# Mutations in a nanobody directed at a DUF3037 domain-containing protein

An aspartate flanked by two leucines on one helical face stood out in the site studied on a DUF3037 domain-containing protein from Cytophagales. It placed a negative charge within an otherwise oily strip. All structures and binding changes described here were computed from modelled interfaces, and none was measured.

Target sequence: MASPFFVRIDYGQGFLVVVLGCMATGEVRWQRRFPAVLWEMLPPEDTADLLADAFFLEHPHMANDALFRARFSADLQLALESYPAQAY

Starting nanobody: QVQLVESGGGLVQPGGSLRLSCAASGFTISNYDMYWVRQAPGKGPEWLSHMKVLTGELKYTDSVKGRFTISRDNAKNTLYLQMNSLKPDDTAVYYCVALDLIRTENLYWGQGTQVTVSS

Backbone model:
Amino acid sequence: MASPFFVRIDYGQGFLVVVLGCMATGEVRWQRRFPAVLWEMLPPEDTADLLADAFFLEHPHMANDALFRARFSADLQLALESYPAQAY
Amino acid sequence: QVQLVESGGGLVQPGGSLRLSCAASGFTISNYDMYWVRQAPGKGPEWLSHMKVLTGELKYTDSVKGRFTISRDNAKNTLYLQMNSLKPDDTAVYYCVALDLIRTENLYWGQGTQVTVSS
């Protein structure tokens, strides 16, 4: 069973800031900035795929875990779909 | 220095074909997520196709599926878009776009090439 994670996406200064963290401790494990225009131009599921690709490039050992890959992509998509609901 | 240069646009009759090229320098395109985007006058940008670096997967938006084909030639460091069965609605400036999946704040755009589909 993979360790619990949280995914957060914040918007700031023309960038999406994507955070993957440890749920138990709140420790940020991976954080990257992406130009916000990507989110504006791509459907949410394609944007989530793109964000996940960046993670798996740095963590290739995790790309073979289909369950983790599916969950991570779904969590990214949910975070993107929640983005307009946050006033920024 | 990173550079993307599109070429191959022009005027074509409906039903015709064009092949767009995107020559890259300053980086190796097989290490980047590569995209084709178009922008018609008075409209927002539309993502058409992308080639994913990690999986090799090719994706297409519904409006071009079956008509457009993305490909690359690694020896020439060049991305291609083969466009068949062109329609007036395909009239736009076409851009290639590269995303650095390591330094993800870096999104590189070409200058664009005009495609006009008209009788």
């Amino acid at each position: 069973m993979a360790s619990p994670f949280f995914v957060r996406i914040d918007y700031g200064q023309g960038f999406l800031v994507v955070v993957l963290g440890c749920m138990a401790t709140g420790e940020v494990r991976w954080q990257r900035r992406f130009p916000a225009v990507l989110w504006e131009m791509l459907p949410p599921e394609d944007t989530a795929d793109l964000l996940a690709d960046a993670f798996f490039l740095e963590h290739p050992h995790m790309a073979n875990d289909a369950l983790f890959r599916a969950r991570f992509s779904a969590d990214l998509q949910l975070a993107l779909e929640s983005y307009p609901a946050q006033a920024y | 220095q990173v550079q993307l240069v599109e070429s191959g646009g022009g005027l074509v009759q409906p039903g015709g074909s064009l092949r767009l090229s995107c020559a890259a320098s300053g980086f190796t395109i097989s290490n980047y997520d590569m995209y084709w985007v178009r922008q018609a006058p008075g409209k927002g940008p539309e993502w058409l196709s992308h080639m994913k670096v990690l999986t090799g997967e090719l994706k297409y938006t519904d409006s071009v599926k079956g008509r457009f084909t993305i490909s690359r030639d690694n020896a020439k460091n060049t991305l291609y878009l083969q466009m068949n069965s062109l329609k007036p609605d395909d009239t736009a400036v076409y851009y290639c776009v590269a995303l650095d999946l390591i330094r993800t704040e870096n999104l590189y755009w070409g200058q664009g090439t005009q495609v006009t589909v008209s009788s």

That aspartate, target D53, formed a salt bridge with binder K52. The binder's CDR2 faced the acidic helix, CDR3 reached a neighbouring strand, and the framework covered target M41. Each mutant was built from and compared with the best design so far, termed the reference.

## Y35R and L101A

Together, Y35R in CDR1 and L101A in CDR3 made the nanobody bind worse in the model. Binder Y35 had grazed target L50, and L101 had rested against target D53, A54 and L57. The mutant could not be placed reliably, but added charge near a leucine or lost hydrophobic bulk may have contributed.

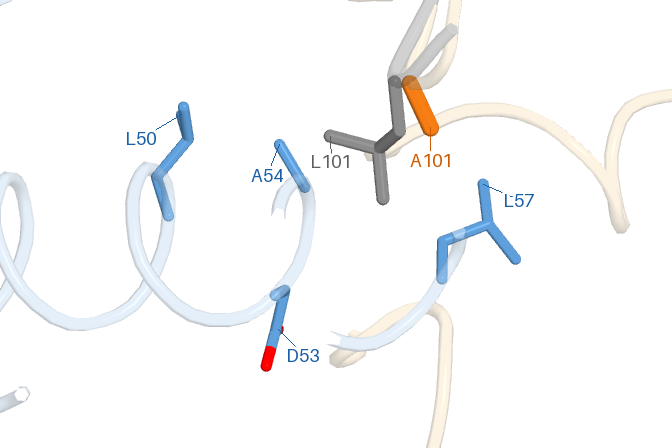
L101A beside target L50, D53, A54 and L57, with the old side chain gray, the new one orange and target residues blue. Here and below, any dashes link polar atoms that lie close in one sampled model; the description keeps to bonds found in a majority of the models.

## I29L

Predicted binding was essentially preserved under I29L, and the reference stayed. Neither isomer made steady contact from this CDR1 position, although the salt bridge between binder K52 and target D49 disappeared.

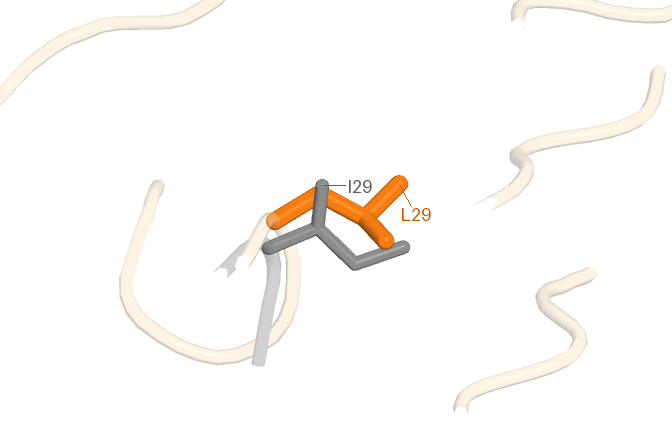
I29L, with no target residue close enough to draw.

## T104R and E105W

With T104R and E105W in CDR3, the modelled hold on the target loosened greatly. Binder T104 and E105 had both hydrogen-bonded to the backbone of target R33, while touching target F34 and F15, respectively. No dependable pose emerged, and the larger side chains may have prevented that close approach to the strand.

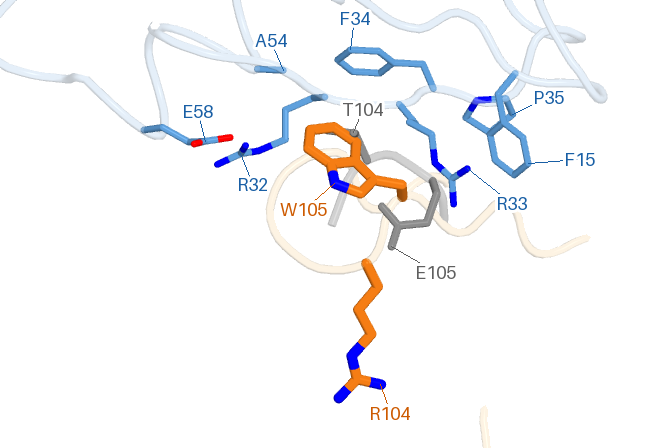
T104R and E105W beside target F15, R33 and F34.

## L54Y and L107E

The mutant carrying L54Y in CDR2 and L107E in CDR3 showed a large loss in predicted affinity. Binder L54 had met target D53, F56 and L57, and L107 had covered target P35 and L38. The new arrangement was uncertain, though burying glutamate on a nonpolar patch or accommodating tyrosine could each have been costly.

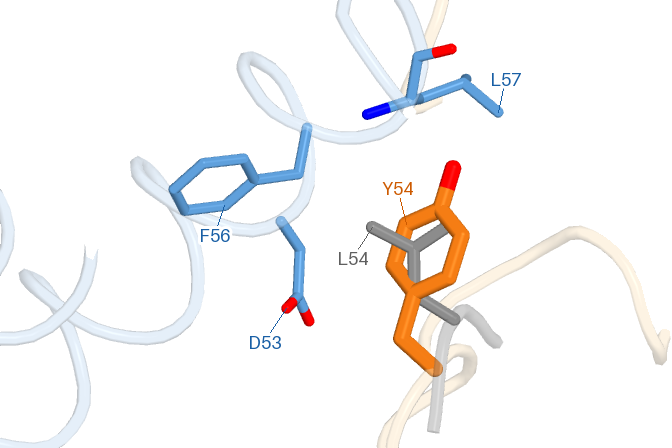
L54Y beside target D53, F56 and L57.

## L54I and L101I

L54I and L101I left computed engagement comparable to the reference and were not kept. Binder I54 retained only target D53, and I101 only target L57, while binder Y35 gained target L38. Both loops apparently tolerated a change in branching when size and hydrophobicity were conserved.

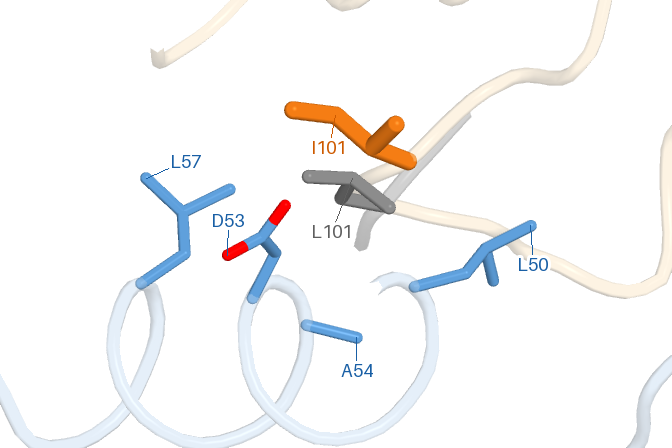
L101I beside target L50, D53, A54 and L57.

## Y32F, D33Y and K59R

Y32F and D33Y in CDR1, with K59R in CDR2, improved predicted binding and gave a new reference. Binder Y33 still lay against target L50 but removed a negative charge near target D53, plausibly easing repulsion. Binder R59 bridged target E45 and D46, whereas lysine had bridged D46 and D49. Position 32 made no steady contact in either form. Elsewhere, binder E105 gained a salt bridge to target R33 and some packing was lost, so no single mutation could be credited.

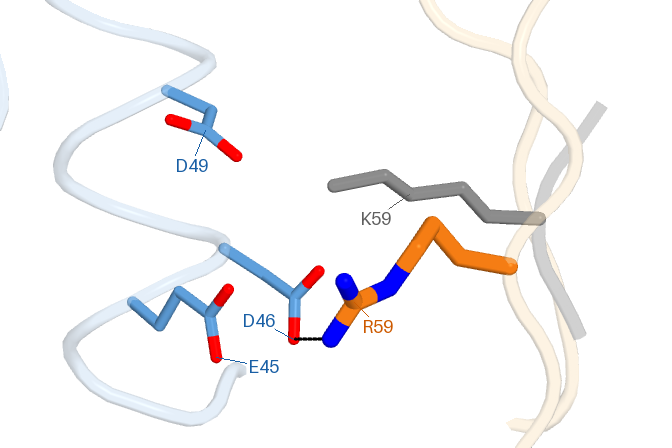
K59R beside target E45, D46 and D49.

## Y33K, L101V and T104I

Modelled binding was severely impaired under Y33K, L101V and T104I. Binder Y33 had touched target L50, L101 target A54, and T104 target R33 and F34. Isoleucine lacks the hydroxyl that bonded to the target backbone, which offered one explanation, but the new contacts could not be established.

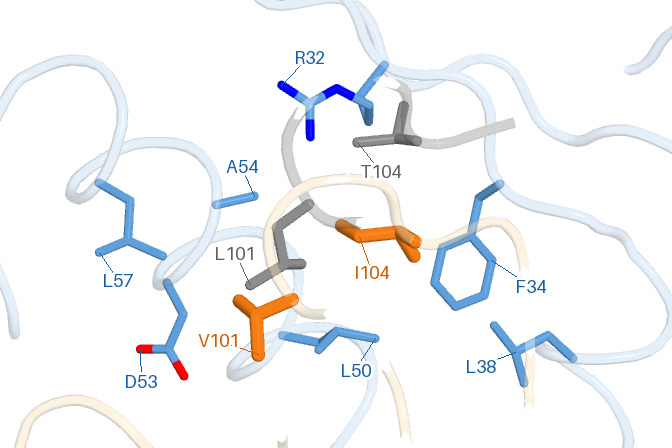
T104I and L101V beside target F34, L50, A54 and L57.

## Y33R and L107M

With Y33R and L107M present, the predicted hold stayed about the same, and neither was retained. The new arginine kept contact with target L50 and added salt bridges to target D49 and D53. Methionine added target V37 to the P35 and L38 already covered. The cost of desolvating charges, or the lost bridge from binder E105 to target R33, may have offset these additions.

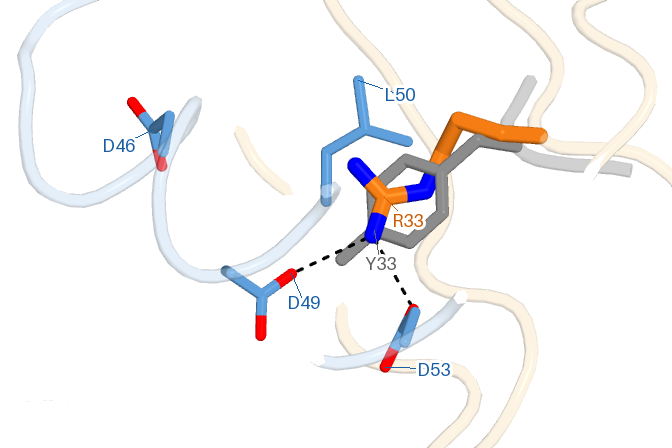
Y33R beside target D46, D49, L50 and D53.

## Y33H, L54N and E105Y

Combining Y33H, L54N and E105Y brought a large loss in computed affinity. In the reference, binder Y33 met target L50, L54 met target D53 and F56, and E105 met target F15 and R33. Without a trustworthy pose, reduced hydrophobic cover and removal of the glutamate's salt bridge remained only possible causes.

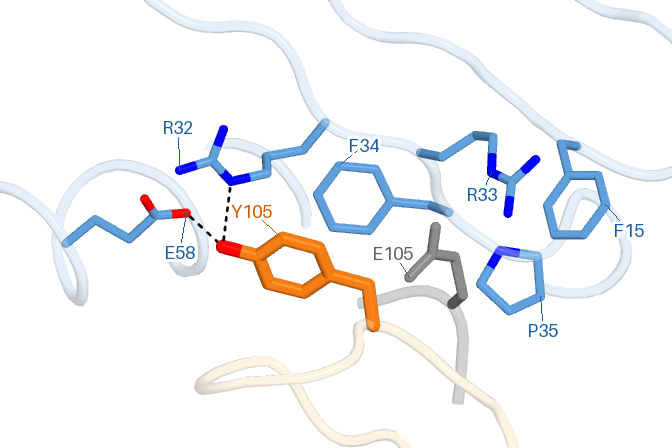
E105Y beside target F15, R33 and F34.

## N31L

N31L had little effect on predicted engagement and was not carried forward. Neither side chain touched the target steadily from this CDR1 position, so the added hydrophobic surface apparently found no partner.

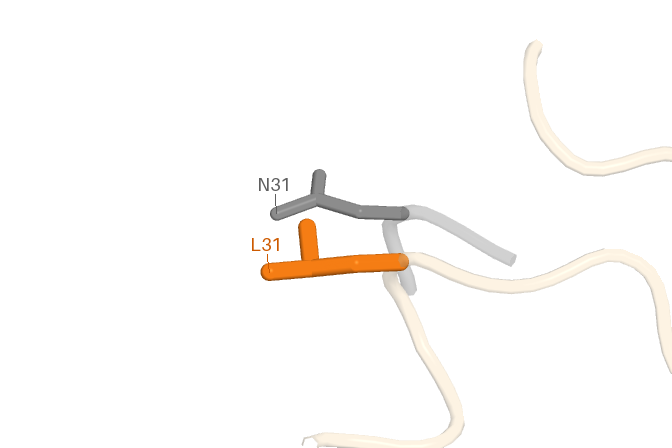
N31L, with no target residue near enough to show.

## I29L and L99H

I29L and L99H made the nanobody bind better in the model, and this mutant became the reference. In CDR3, H99 kept the leucine's contacts with target P35, L38 and L50 and added F34, perhaps because its flat ring suited an aromatic neighbour. Binder W47 also gained target M41, and L101 gained target L50. Binder L29 made no steady contact and had been neutral earlier, which pointed toward L99H, although that mutation was never tested alone.

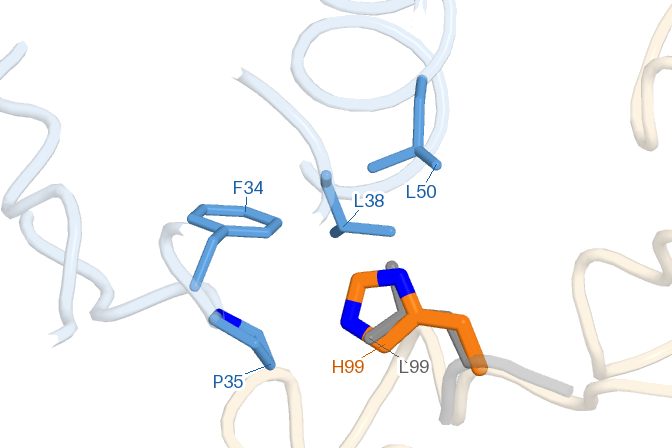
L99H beside target F34, P35, L38 and L50.

## R59N and T104W

Under R59N and T104W, predicted binding was greatly impaired, and no reliable pose was found. Asparagine could not reproduce the salt bridge from binder R59 to target D46. Tryptophan removed the hydroxyl that had bonded to the backbone of target R33 and may have crowded target F34.

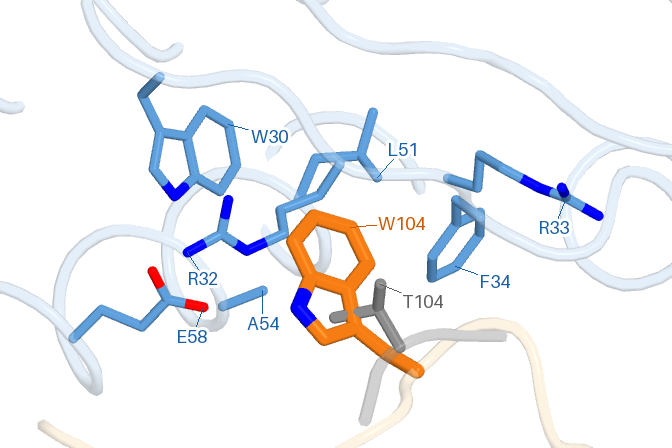
T104W beside target W30, R32, R33 and F34.

## Y33D, R59K and H99L

When Y33D, R59K and H99L restored the starting residues, the modelled hold loosened. Binder Y33 had by now formed a hydrogen bond to target D53, which aspartate replaced with an encounter between like charges. Binder L99 lacked the histidine's contacts with target F34 and P35. Binder K59 bridged target D49 as well as D46, but additional salt bridges apparently did not compensate.

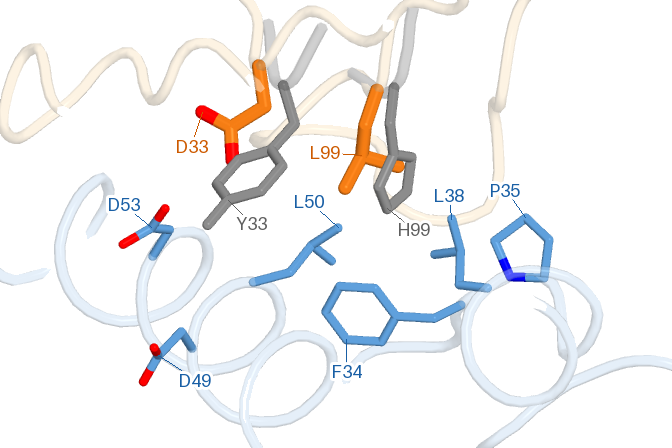
H99L and Y33D beside target F34, P35, L50 and D53.

## N31Y and Y33F

The CDR1 mutant with N31Y and Y33F showed no clear change in predicted affinity, so the reference stood. Binder Y31 settled against target L57, which asparagine had only brushed. Binder F33 lost the hydrogen bond to target D53 but lay against D49 and L50. Either that bond mattered little or new contacts, including a hydrogen bond from binder H50 to target D46, balanced its loss.

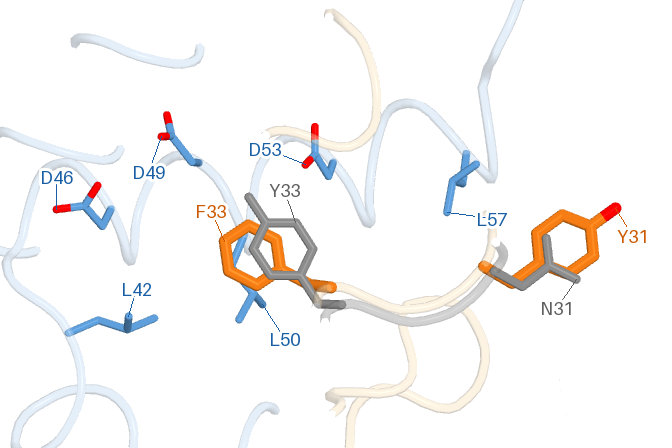
Y33F and N31Y beside target D49, L50, D53 and L57.

## L58T

L58T in CDR2 improved computed engagement relative to the reference and was carried forward. Neither residue contacted the target steadily, while binder Y35 lost its packing against target L50, and K52 its packing against target D49. The contacts did not explain the gain.

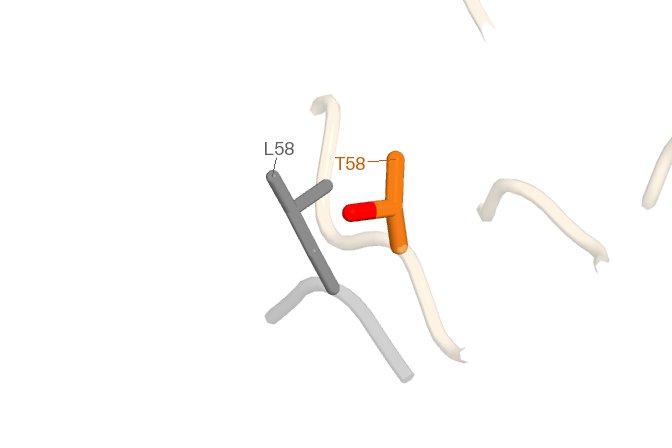
L58T, with no target residue within drawing distance.

## H99W

H99W made the nanobody bind far worse in the model. Tryptophan touched target F34, L38 and L50 as histidine had, but binder Y35, W47 and H50 lost contact with target L42, P43 and D46, respectively. The larger ring may have wedged the adjoining surfaces apart.

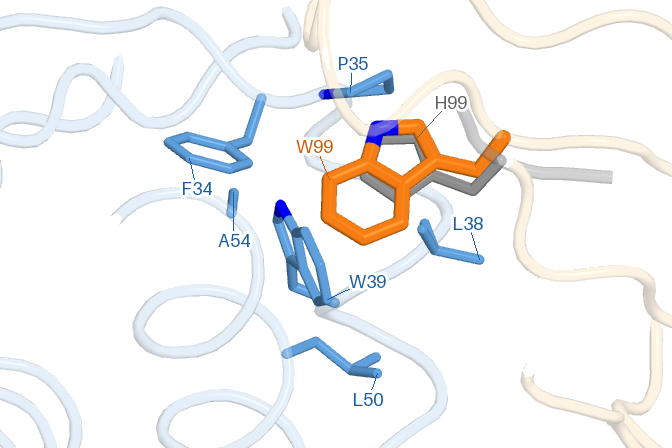
H99W beside target F34, P35, L38 and L50.

## Y33M, T104L and L107V

Predicted binding was sharply impaired under Y33M, T104L and L107V. Binder M33 kept target L50 but lost D53, and the shorter V107 kept target L38 but lost P35. Binder L104 met target W30, R32 and A54 instead of F34, and neither it nor E105 hydrogen-bonded to the backbone of target R33. This suggested that CDR3 had slipped from the strand, though the individual effects were not separated.

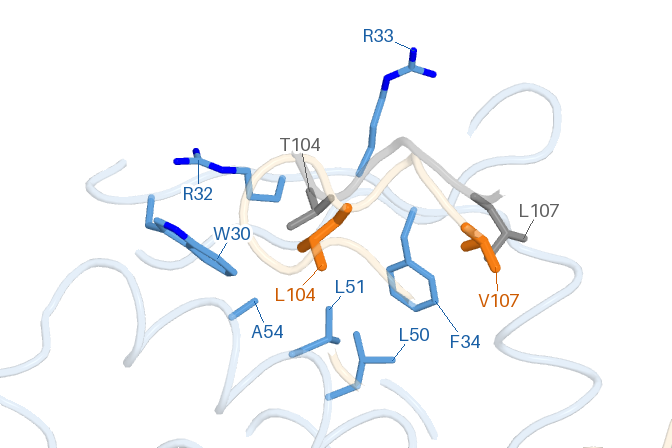
T104L and L107V beside target W30, R32, R33, F34 and A54.

## The final design and the target's preferences

The best design carried I29L, Y32F, D33Y, L58T, K59R and L99H. Its interface was modelled with confidence, and it was predicted to bind far better than the starting nanobody.

Final sequence: QVQLVESGGGLVQPGGSLRLSCAASGFTLSNFYMYWVRQAPGKGPEWLSHMKVLTGETRYTDSVKGRFTISRDNAKNTLYLQMNSLKPDDTAVYYCVAHDLIRTENLYWGQGTQVTVSS

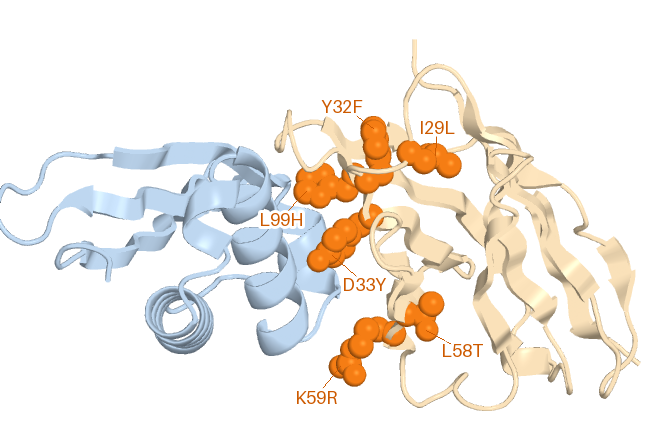
The final complex, with the target pale blue, the binder pale orange and side chains differing from the start as orange spheres.

Along the acidic helix, the predictions favored designs with positive binder residues at 52 and 59 and tyrosine at 33. Phenylalanine and arginine at 33 were tolerated in combinations, whereas aspartate belonged to weaker designs. Histidine at binder 99 suited the pocket formed by target F34, L38 and L50, supported by leucine-sized hydrophobic residues at binder 101 and 107 and by framework cover over target M41. Threonine was preferred to leucine at binder 58 for reasons that remained unclear.

At the strand, the predictions favored keeping binder T104 and E105, which bonded to the backbone of target R33. Every mutant that altered either fared far worse, although each carried other mutations. They also argued against tryptophan at binder 99 and, less directly, against new charges at binder 35 or 107, where the target presented a nonpolar surface.